# Mutating a minibinder against 5-carboxymethyl-2-hydroxymuconate isomerase

The target was 5-carboxymethyl-2-hydroxymuconate isomerase from Acinetobacter.

Target sequence: MPHVQVEYSANIQSLDKIGLLKQINQALITTGLVQAQDVKTRITANLDYVIGLGDTSQGYIHVQLSILSGRNETEKALLQDQVLIALQEFQAAAPQKLQVQLSSELIEMSKQFYRKAVVEIA

Starting binder: MPPLSREERRRRRIIRALLRRIIALLREGDDAKALAKVKKGARNFLKAFGINEDDFEEELAEIARLLEEAQ

Co-folded model of the target and the binder:
């Protein structure tokens, strides 16, 4: 049950946020290792951030991918490779040079302590 | 034929990167069973988005050969 949190430094202007979330989901789905309806992605701009010693020519986009335990190392590596590929496709209207650092980490959630339900609302 | 949209181009790049990664891992003798499952997922993705498998024929054929050799 993948949960994806994306955060980025707000100096990345005009980021196509919904486009980025869609391509991360599609990249994960290409592997067949997750179910499309289960993938949930969200994104937050970090207005207050410091990179290194205050370098203003740098930005970041970071992904936290949380998945249930039970996948082997090859499967986890493929999921992470696909996230990084999707991150490299981000679209932003950056009029000034920015070096954007892209990263993804994987967090395993315990199957024993994960709960999910579906509720319909009107 | 109109050019592919930006979204269509991104989907193709994502799937091609996956197929090539499968090839690299198979050549290293990595987990062929897991990689066969992932190849199946890649083909399902192509089908879901109406992407012609012929556009990835070389990658798919190489994966099939490598999976056969891993048996």
């Amino acid at each position: 049950m993948p949960h994806v949190q994306v955060e980025y430094s707000a100096n990345i202007q005009s980021l196509d946020k919904i486009g980025l979330l869609k391509q991360i989901n599609q990249a994960l789905i290409t592997t067949g290792l997750v179910q499309a309806q289960d993938v949930k992605t969200r994104i937050t701009a970090n207005l207050d951030y410091v990179i290194g010693l205050g370098d203003t020519s740098q930005g970041y986009i970071h992904v936290q991918l949380s998945i249930l335990s039970g996948r082997n190392e090859t499967e986890k590596a493929l999921l992470q490779d696909q996230v990084l590929i999707a991150l490299q496709e981000f679209q932003a209207a950056a009029p000034q040079k920015l070096q954007v650092q892209l990263s993804s980490e994987l967090i395993e959630m315990s199957k024993q302590f994960y709960r999910k339900a579906v509720v319909e609302i009107a | 034929m109109p050019p592919l949209s930006r979204e269509e181009r991104r989907r193709r790049r994502i799937i091609r990167a996956l197929l090539r990664r499968i090839i690299a891992l198979l050549r290293e003798g990595d987990d062929a069973k897991a990689l066969a499952k992932v190849k199946k997922g890649a083909r399902n993705f192509l089908k879901a988005f109406g992407i012609n498998e012929d556009d990835f024929e070389e990658e798919l054929a190489e994966i099939a050969r490598l999976l056969e050799e891993a048996q």

All structures were computed models, and all binding outcomes were predicted from them rather than measured.

## Round 1: R6A, R13Y and F45K

In the starting binder, the initial reference, R6 and R13 on helix 1 formed salt bridges with target D16 and E89, respectively. F45 on helix 2 lay against target Q26, I29 and T30.

In the computational screen, these mutations were predicted to weaken binding greatly and were dropped. Both bridges disappeared, as did the backbone hydrogen bond between binder A42 and target T30. Y13 touched target I85 and E89, while K45 kept I29 and T30. Any of the losses could have contributed.

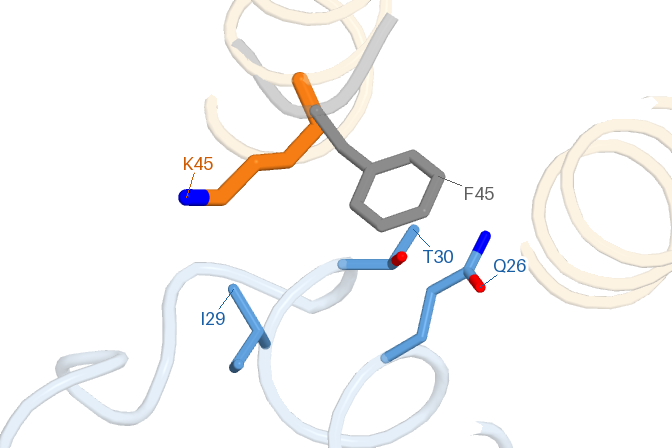
F45K near target Q26, I29 and T30, with the old side chain gray, the new one orange and target residues blue. Throughout, dashed lines are the polar contacts of just the one model drawn; the description keeps to bonds found in a majority of the models.

## Round 2: R10Q and R21Y

On helix 1, R10 hydrogen-bonded to target Q23, while R21 touched target L78 and paired with D81. The variant probably bound far less strongly, according to the model, and was discarded. It could not be placed reliably, but losing the charge opposite D81 was a plausible cause.

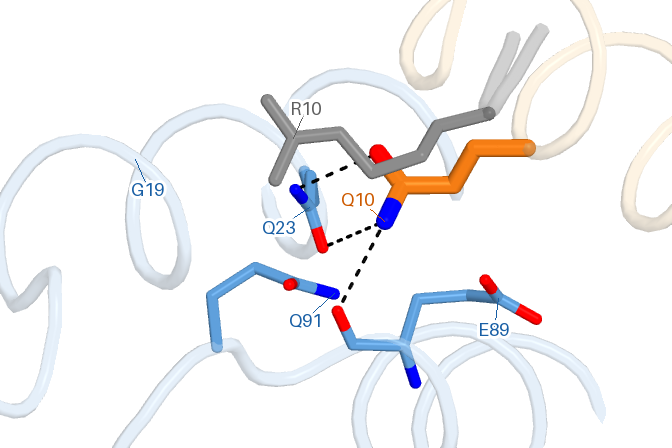
R10Q near target G19, Q23, E89 and Q91.

## Round 3: G41N

G41 on helix 2 only grazed target T30, T31 and G32. Predicted binding after G41N was sharply reduced, so glycine stayed. No dependable complex emerged. Having no side chain, glycine may have let the helix approach more closely than asparagine could.

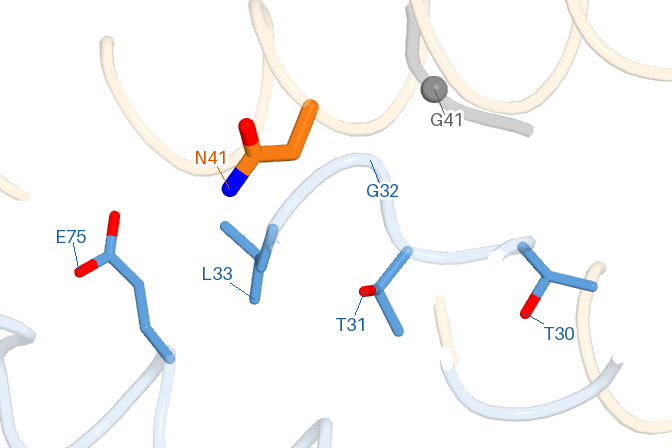
G41N superimposed on the reference pose, near target T30, T31 and G32.

## Round 4: L18A and L25F

On helix 1, L18 nestled against target T30, T31 and Q82, and L25 against L78. By the model's reckoning, the variant was a much weaker binder than the reference, which was retained. A18 made only a backbone hydrogen bond to target Q82, while F25 touched T74 and L78. Alanine probably left a central space underfilled, although its effect was not isolated.

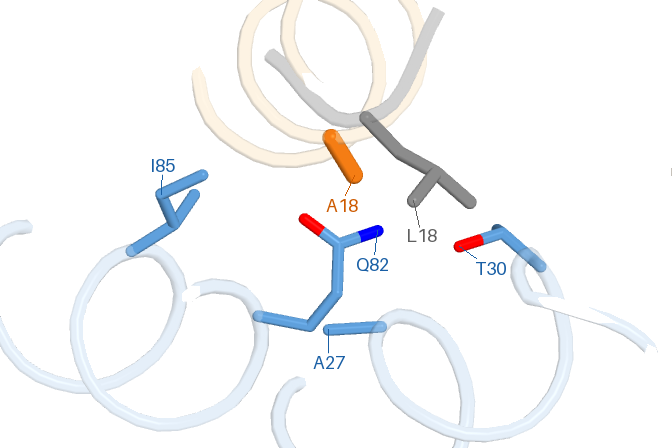
L18A near target A27, T30, Q82 and I85, with the old binder superimposed on the new pose.

## Round 5: R6Q and G41D

Binder R6 paired with target D16, and G41 sat close to target T30 through G32. The mutations were expected to leave the binder far less able to bind and were dropped. No trustworthy pose was found. As in round 3, crowding at position 41 seemed likely, here perhaps worsened by burying a charge.

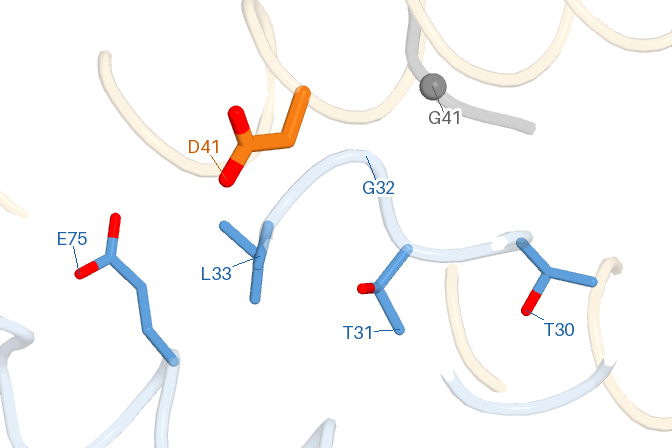
G41D superimposed on the reference pose, near target T30, T31, G32 and E75.

## Round 6: L25N and L35M

Binder L25 touched target L78, and L35 on helix 2 touched target T74. The screen predicted essentially unchanged binding, so the reference stood. N25 made little contact and binder D30 lost its hydrogen bond to T74, but M35 reached target L78. The flexible methionine may have compensated for the lost leucine packing.

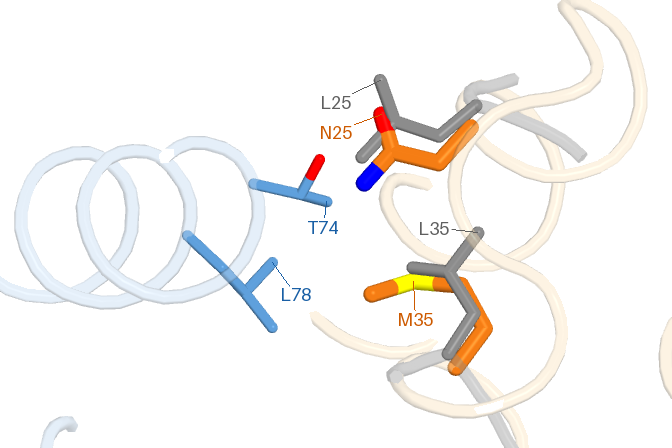
L35M and L25N near target T74 and L78.

## Round 7: L18Y

Binder L18 occupied the space between target T30, T31 and Q82. In the model, the L18Y variant probably bound much less strongly, and leucine was kept. Its contacts could not be established. Together with round 4, this suggested a site sized for leucine, where tyrosine was too bulky or polar.

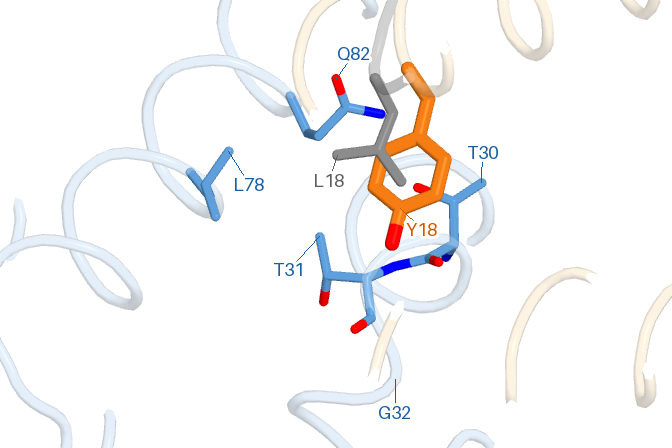
L18Y superimposed on the reference pose, near target T30, T31, L78 and Q82.

## Round 8: R11N and I15L

On helix 1, R11 rested against target Q26, and I15 against T30. Computed binding after these mutations fell steeply, and neither was kept. N11 scarcely reached Q26 and L15 had no stable contact, although binder E7 gained a hydrogen bond to Q26. Shorter reach at position 11 or altered branching at 15 could have loosened the fit.

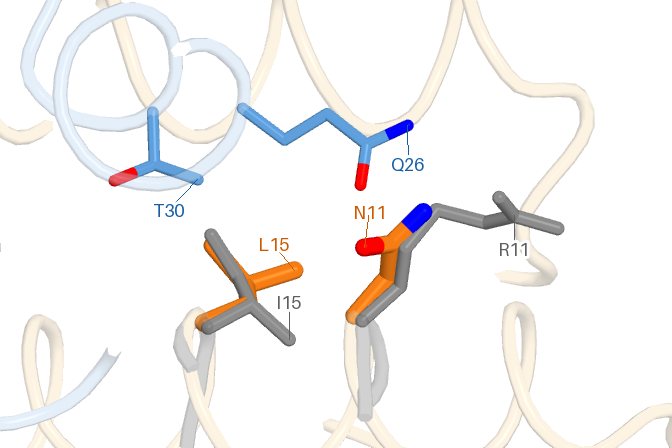
R11N and I15L near target Q26 and T30.

## Round 9: R13M and L25P

Binder R13 formed a salt bridge with target E89, and L25 contacted target L78. The model rated the variant a far weaker binder than the reference, and it was set aside. Its placement was uncertain. Methionine cannot form a salt bridge and proline tends to break helices, so either mutation might have been responsible.

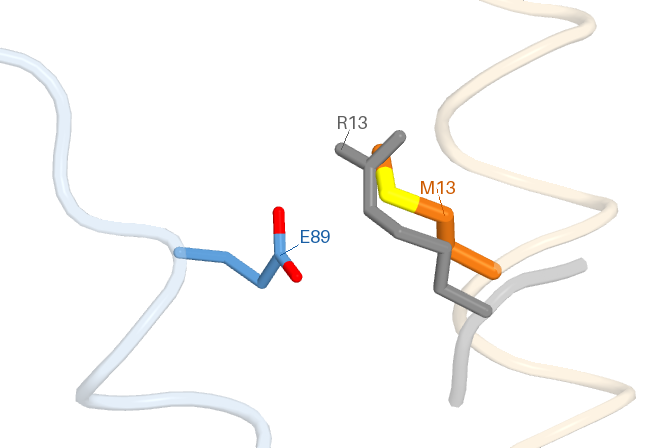
R13M superimposed on the reference pose, near target E89.

## Round 10: R13H, L35N and F45R

Binder R13 paired with target E89, L35 touched target T74, and F45 covered target Q26, I29 and T30. The variant was expected to be much less able to bind and was rejected. No reliable pose was available to explain why, although trading two hydrophobic side chains for polar ones plausibly cost packing.

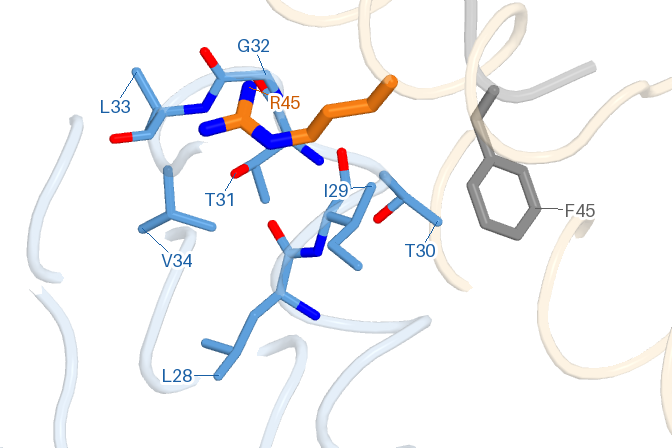
F45R superimposed on the reference pose, near target L28 through V34.

## Round 11: F49L

F49 on helix 2 leaned on target Q26. In the screen, F49L was predicted to leave binding about the same and was not adopted. L49 made no lasting contact, while binder R11 switched from packing against Q26 to hydrogen bonding with it. The ring therefore appeared dispensable.

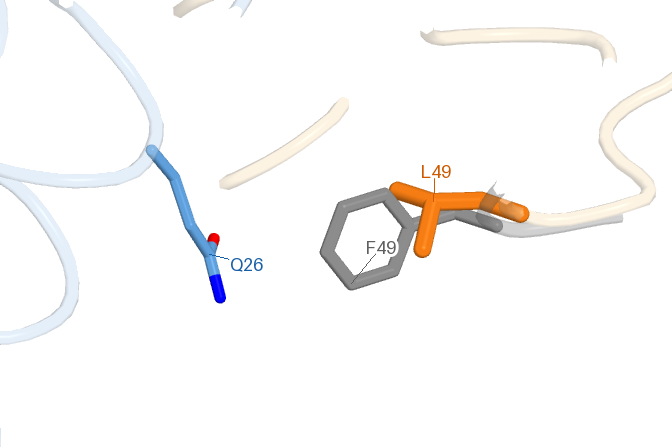
F49L near target Q26.

## Round 12: E7W and R11S

E7 on helix 1 brushed target K22, while R11 lay against target Q26. The variant probably bound less strongly, as modeled, and was dropped. W7 packed against Q26 and S11 hydrogen-bonded to it, but binder F49 lost contact there. The new interactions apparently did not replace the old packing.

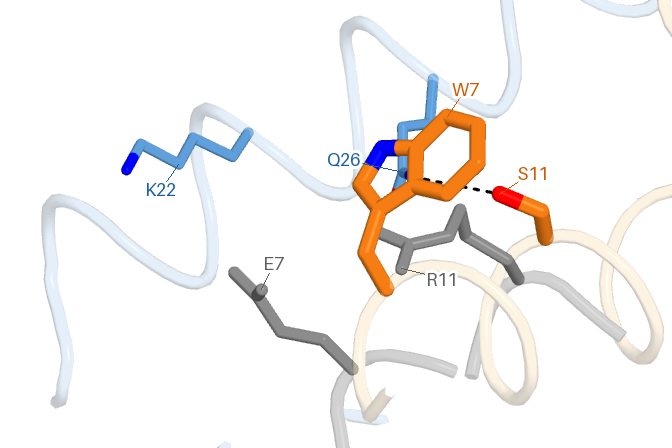
R11S and E7W near target K22 and Q26.

## Round 13: R6Q and E7I

Binder R6 bridged to target D16, and E7 lay just within reach of target K22. Predicted binding after these mutations improved, and the variant became the reference.

Neither new side chain contacted the target consistently. Elsewhere, binder R10, R11 and I14 gained interactions with target Q91, Q26 and I85, respectively, while some packing against Q23, Q26 and T30 was lost. These exchanges did not clearly explain the gain, but the D16 bridge seemed unnecessary.

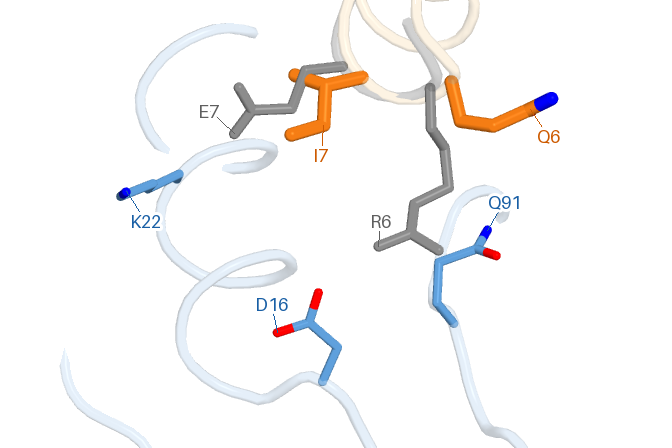
R6Q and E7I near target D16, K22 and Q91.

## Round 14: R21N, K37V and F45Q

Binder R21 and K37, one on each interface helix, formed salt bridges with target D81 and E75. F45 covered target Q26, I29 and T30. By the model's estimate, this variant was a much weaker binder than the reference, which stayed in place. No credible complex resulted. Removing the complementary charges, the aromatic ring or both could account for this.

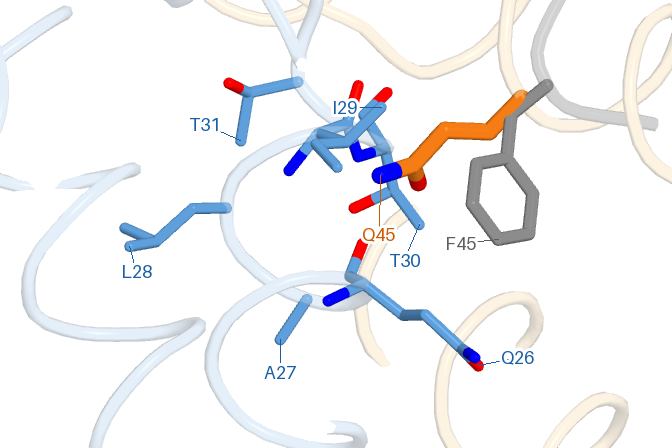
F45Q superimposed on the reference pose, near target Q26 through T31.

## Round 15: R21Y and G41Q

Binder R21 paired with target D81, and G41 skimmed target T30 through G32. The mutations were predicted to leave the binder far less able to bind and were discarded. The pose remained unresolved. Both suspected liabilities from rounds 2 and 3, lost charge and added bulk, were present.

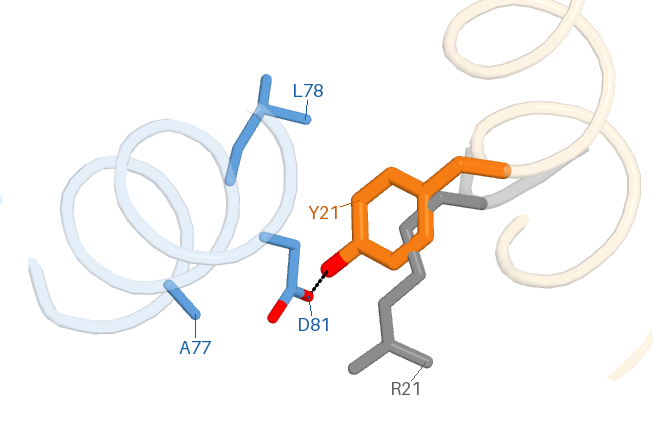
R21Y near target A77, L78 and D81.

## Round 16: R10F

In the reference, binder R10 hydrogen-bonded to target Q23 and touched E89 and Q91. The screen predicted that R10F strengthened binding, and it joined Q6 and I7 in the reference.

F10 packed against target Q23, A86 and E89. Binder R13 gained a hydrogen bond to target Q88, and I14 exchanged target I85 and A86 for Q26 and T30. The ring probably suited the nonpolar surface offered by alanine and the carbon stems of glutamine and glutamate.

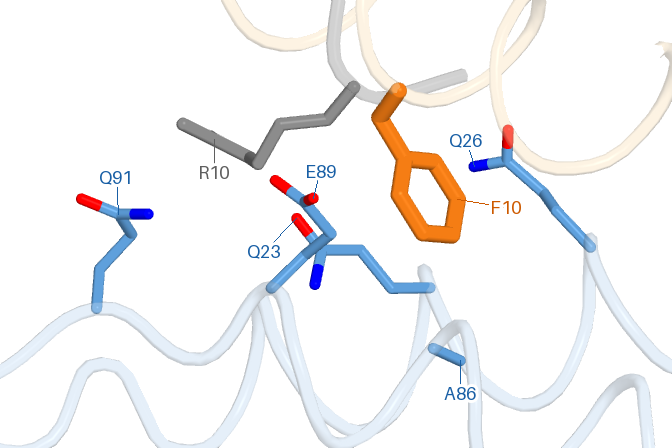
R10F near target Q23, A86, E89 and Q91.

## Round 17: D30K and L35M

D30, in the binder loop between helices 1 and 2, hydrogen-bonded to target T74, which binder L35 also touched. The variant probably bound about as strongly, by prediction, and was not adopted. K30 made no persistent contact and M35 again reached target L78. Binder L25 and D31 picked up packing against T74, perhaps offsetting the lost bond.

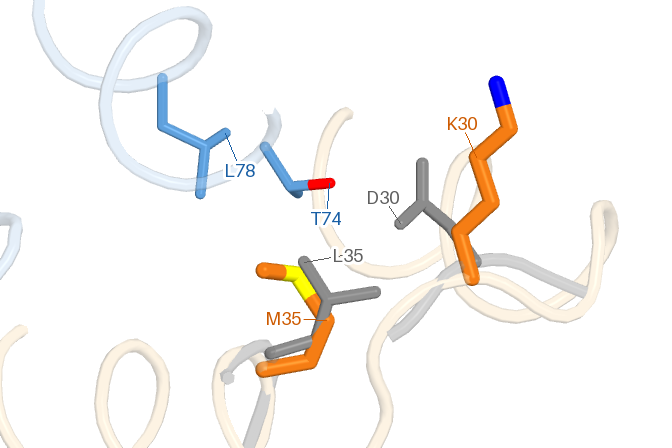
L35M and D30K near target T74 and L78.

## Round 18: I14S and G41N

I14 on helix 1 contacted target Q26, A27 and T30, and its backbone bonded to Q82. Binder G41 lay beside target T30 through G32. Modeled binding after these mutations was greatly reduced, and the reference stood.

S14 hydrogen-bonded to target Q82 and N41 pressed against T31 and G32, but binder A42 lost its backbone bond to T30. This fitted the proposed crowding at position 41, although losing the isoleucine packing may also have mattered.

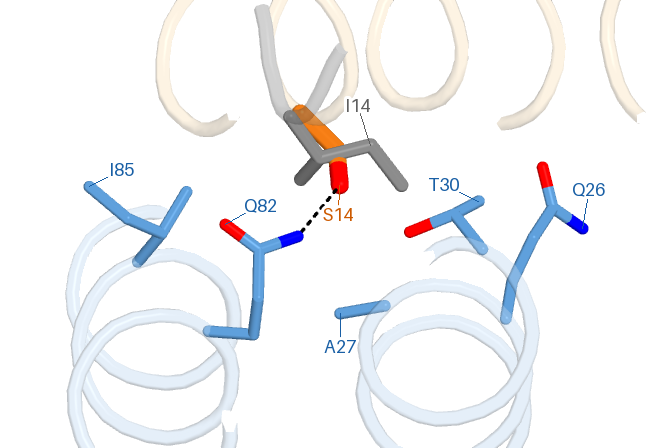
I14S near target Q26, A27, T30 and Q82.

## Round 19: Q6R, R11Q and A34S

Binder Q6 touched target Q91, R11 hydrogen-bonded to target Q26, and A34 on helix 2 rested against target E75. By the model's reckoning, the variant was a stronger binder than the reference and replaced it.

The restored R6 now formed a salt bridge with target E89 instead of D16, with hydrogen bonds to Q23, Q91 and the E89 backbone. Q11 preserved the bond to Q26, and S34 added hydrogen bonds to target N72 and E75. The new polar contacts probably helped, but no single mutation could be credited.

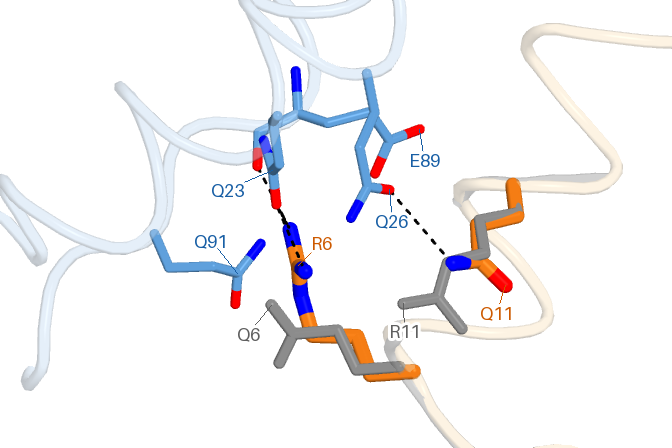
Q6R and R11Q near target Q23, Q26, E89 and Q91.

## The design with E7I, R10F, R11Q and A34S

The round 19 variant was the best overall and was predicted to bind far better than the starting design.

Final binder: MPPLSRIERFQRRIIRALLRRIIALLREGDDAKSLAKVKKGARNFLKAFGINEDDFEEELAEIARLLEEAQ

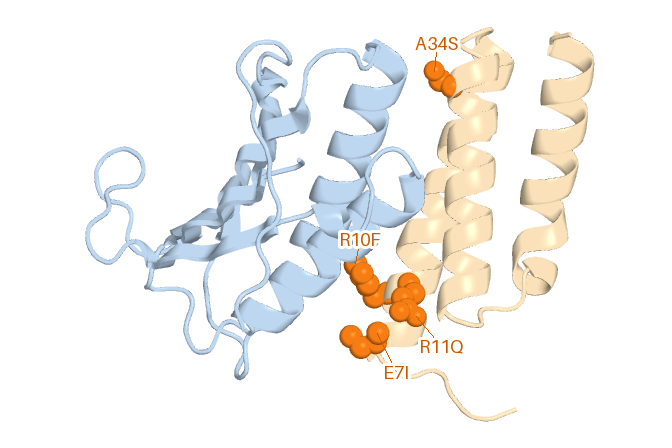
The final complex, with the target pale blue, the binder pale orange and side chains that differ from the start as orange spheres.

The predictions favored a hydrophobic center, with binder I14, L18, V38 and F45 covering the target surface from Q26 to L33 and around L78 and Q82, extended by an aromatic F10 near target A86. Glycine at binder position 41 appeared to permit close backbone approach.

Around this center, the favored design placed positive R6 and R13 opposite target E89, R21 opposite D81, and K37 opposite E75. Binder Q11 and the small S34 supplied hydrogen bonds. Most of these preferences were inferred from combined mutations, and V38 was never varied.

Binder positions 30 and 49 seemed more forgiving. The predictions argued against adding a side chain at 41, markedly resizing L18, making I14 or F45 polar, removing the charges at 13 and 21, or putting proline in helix 1.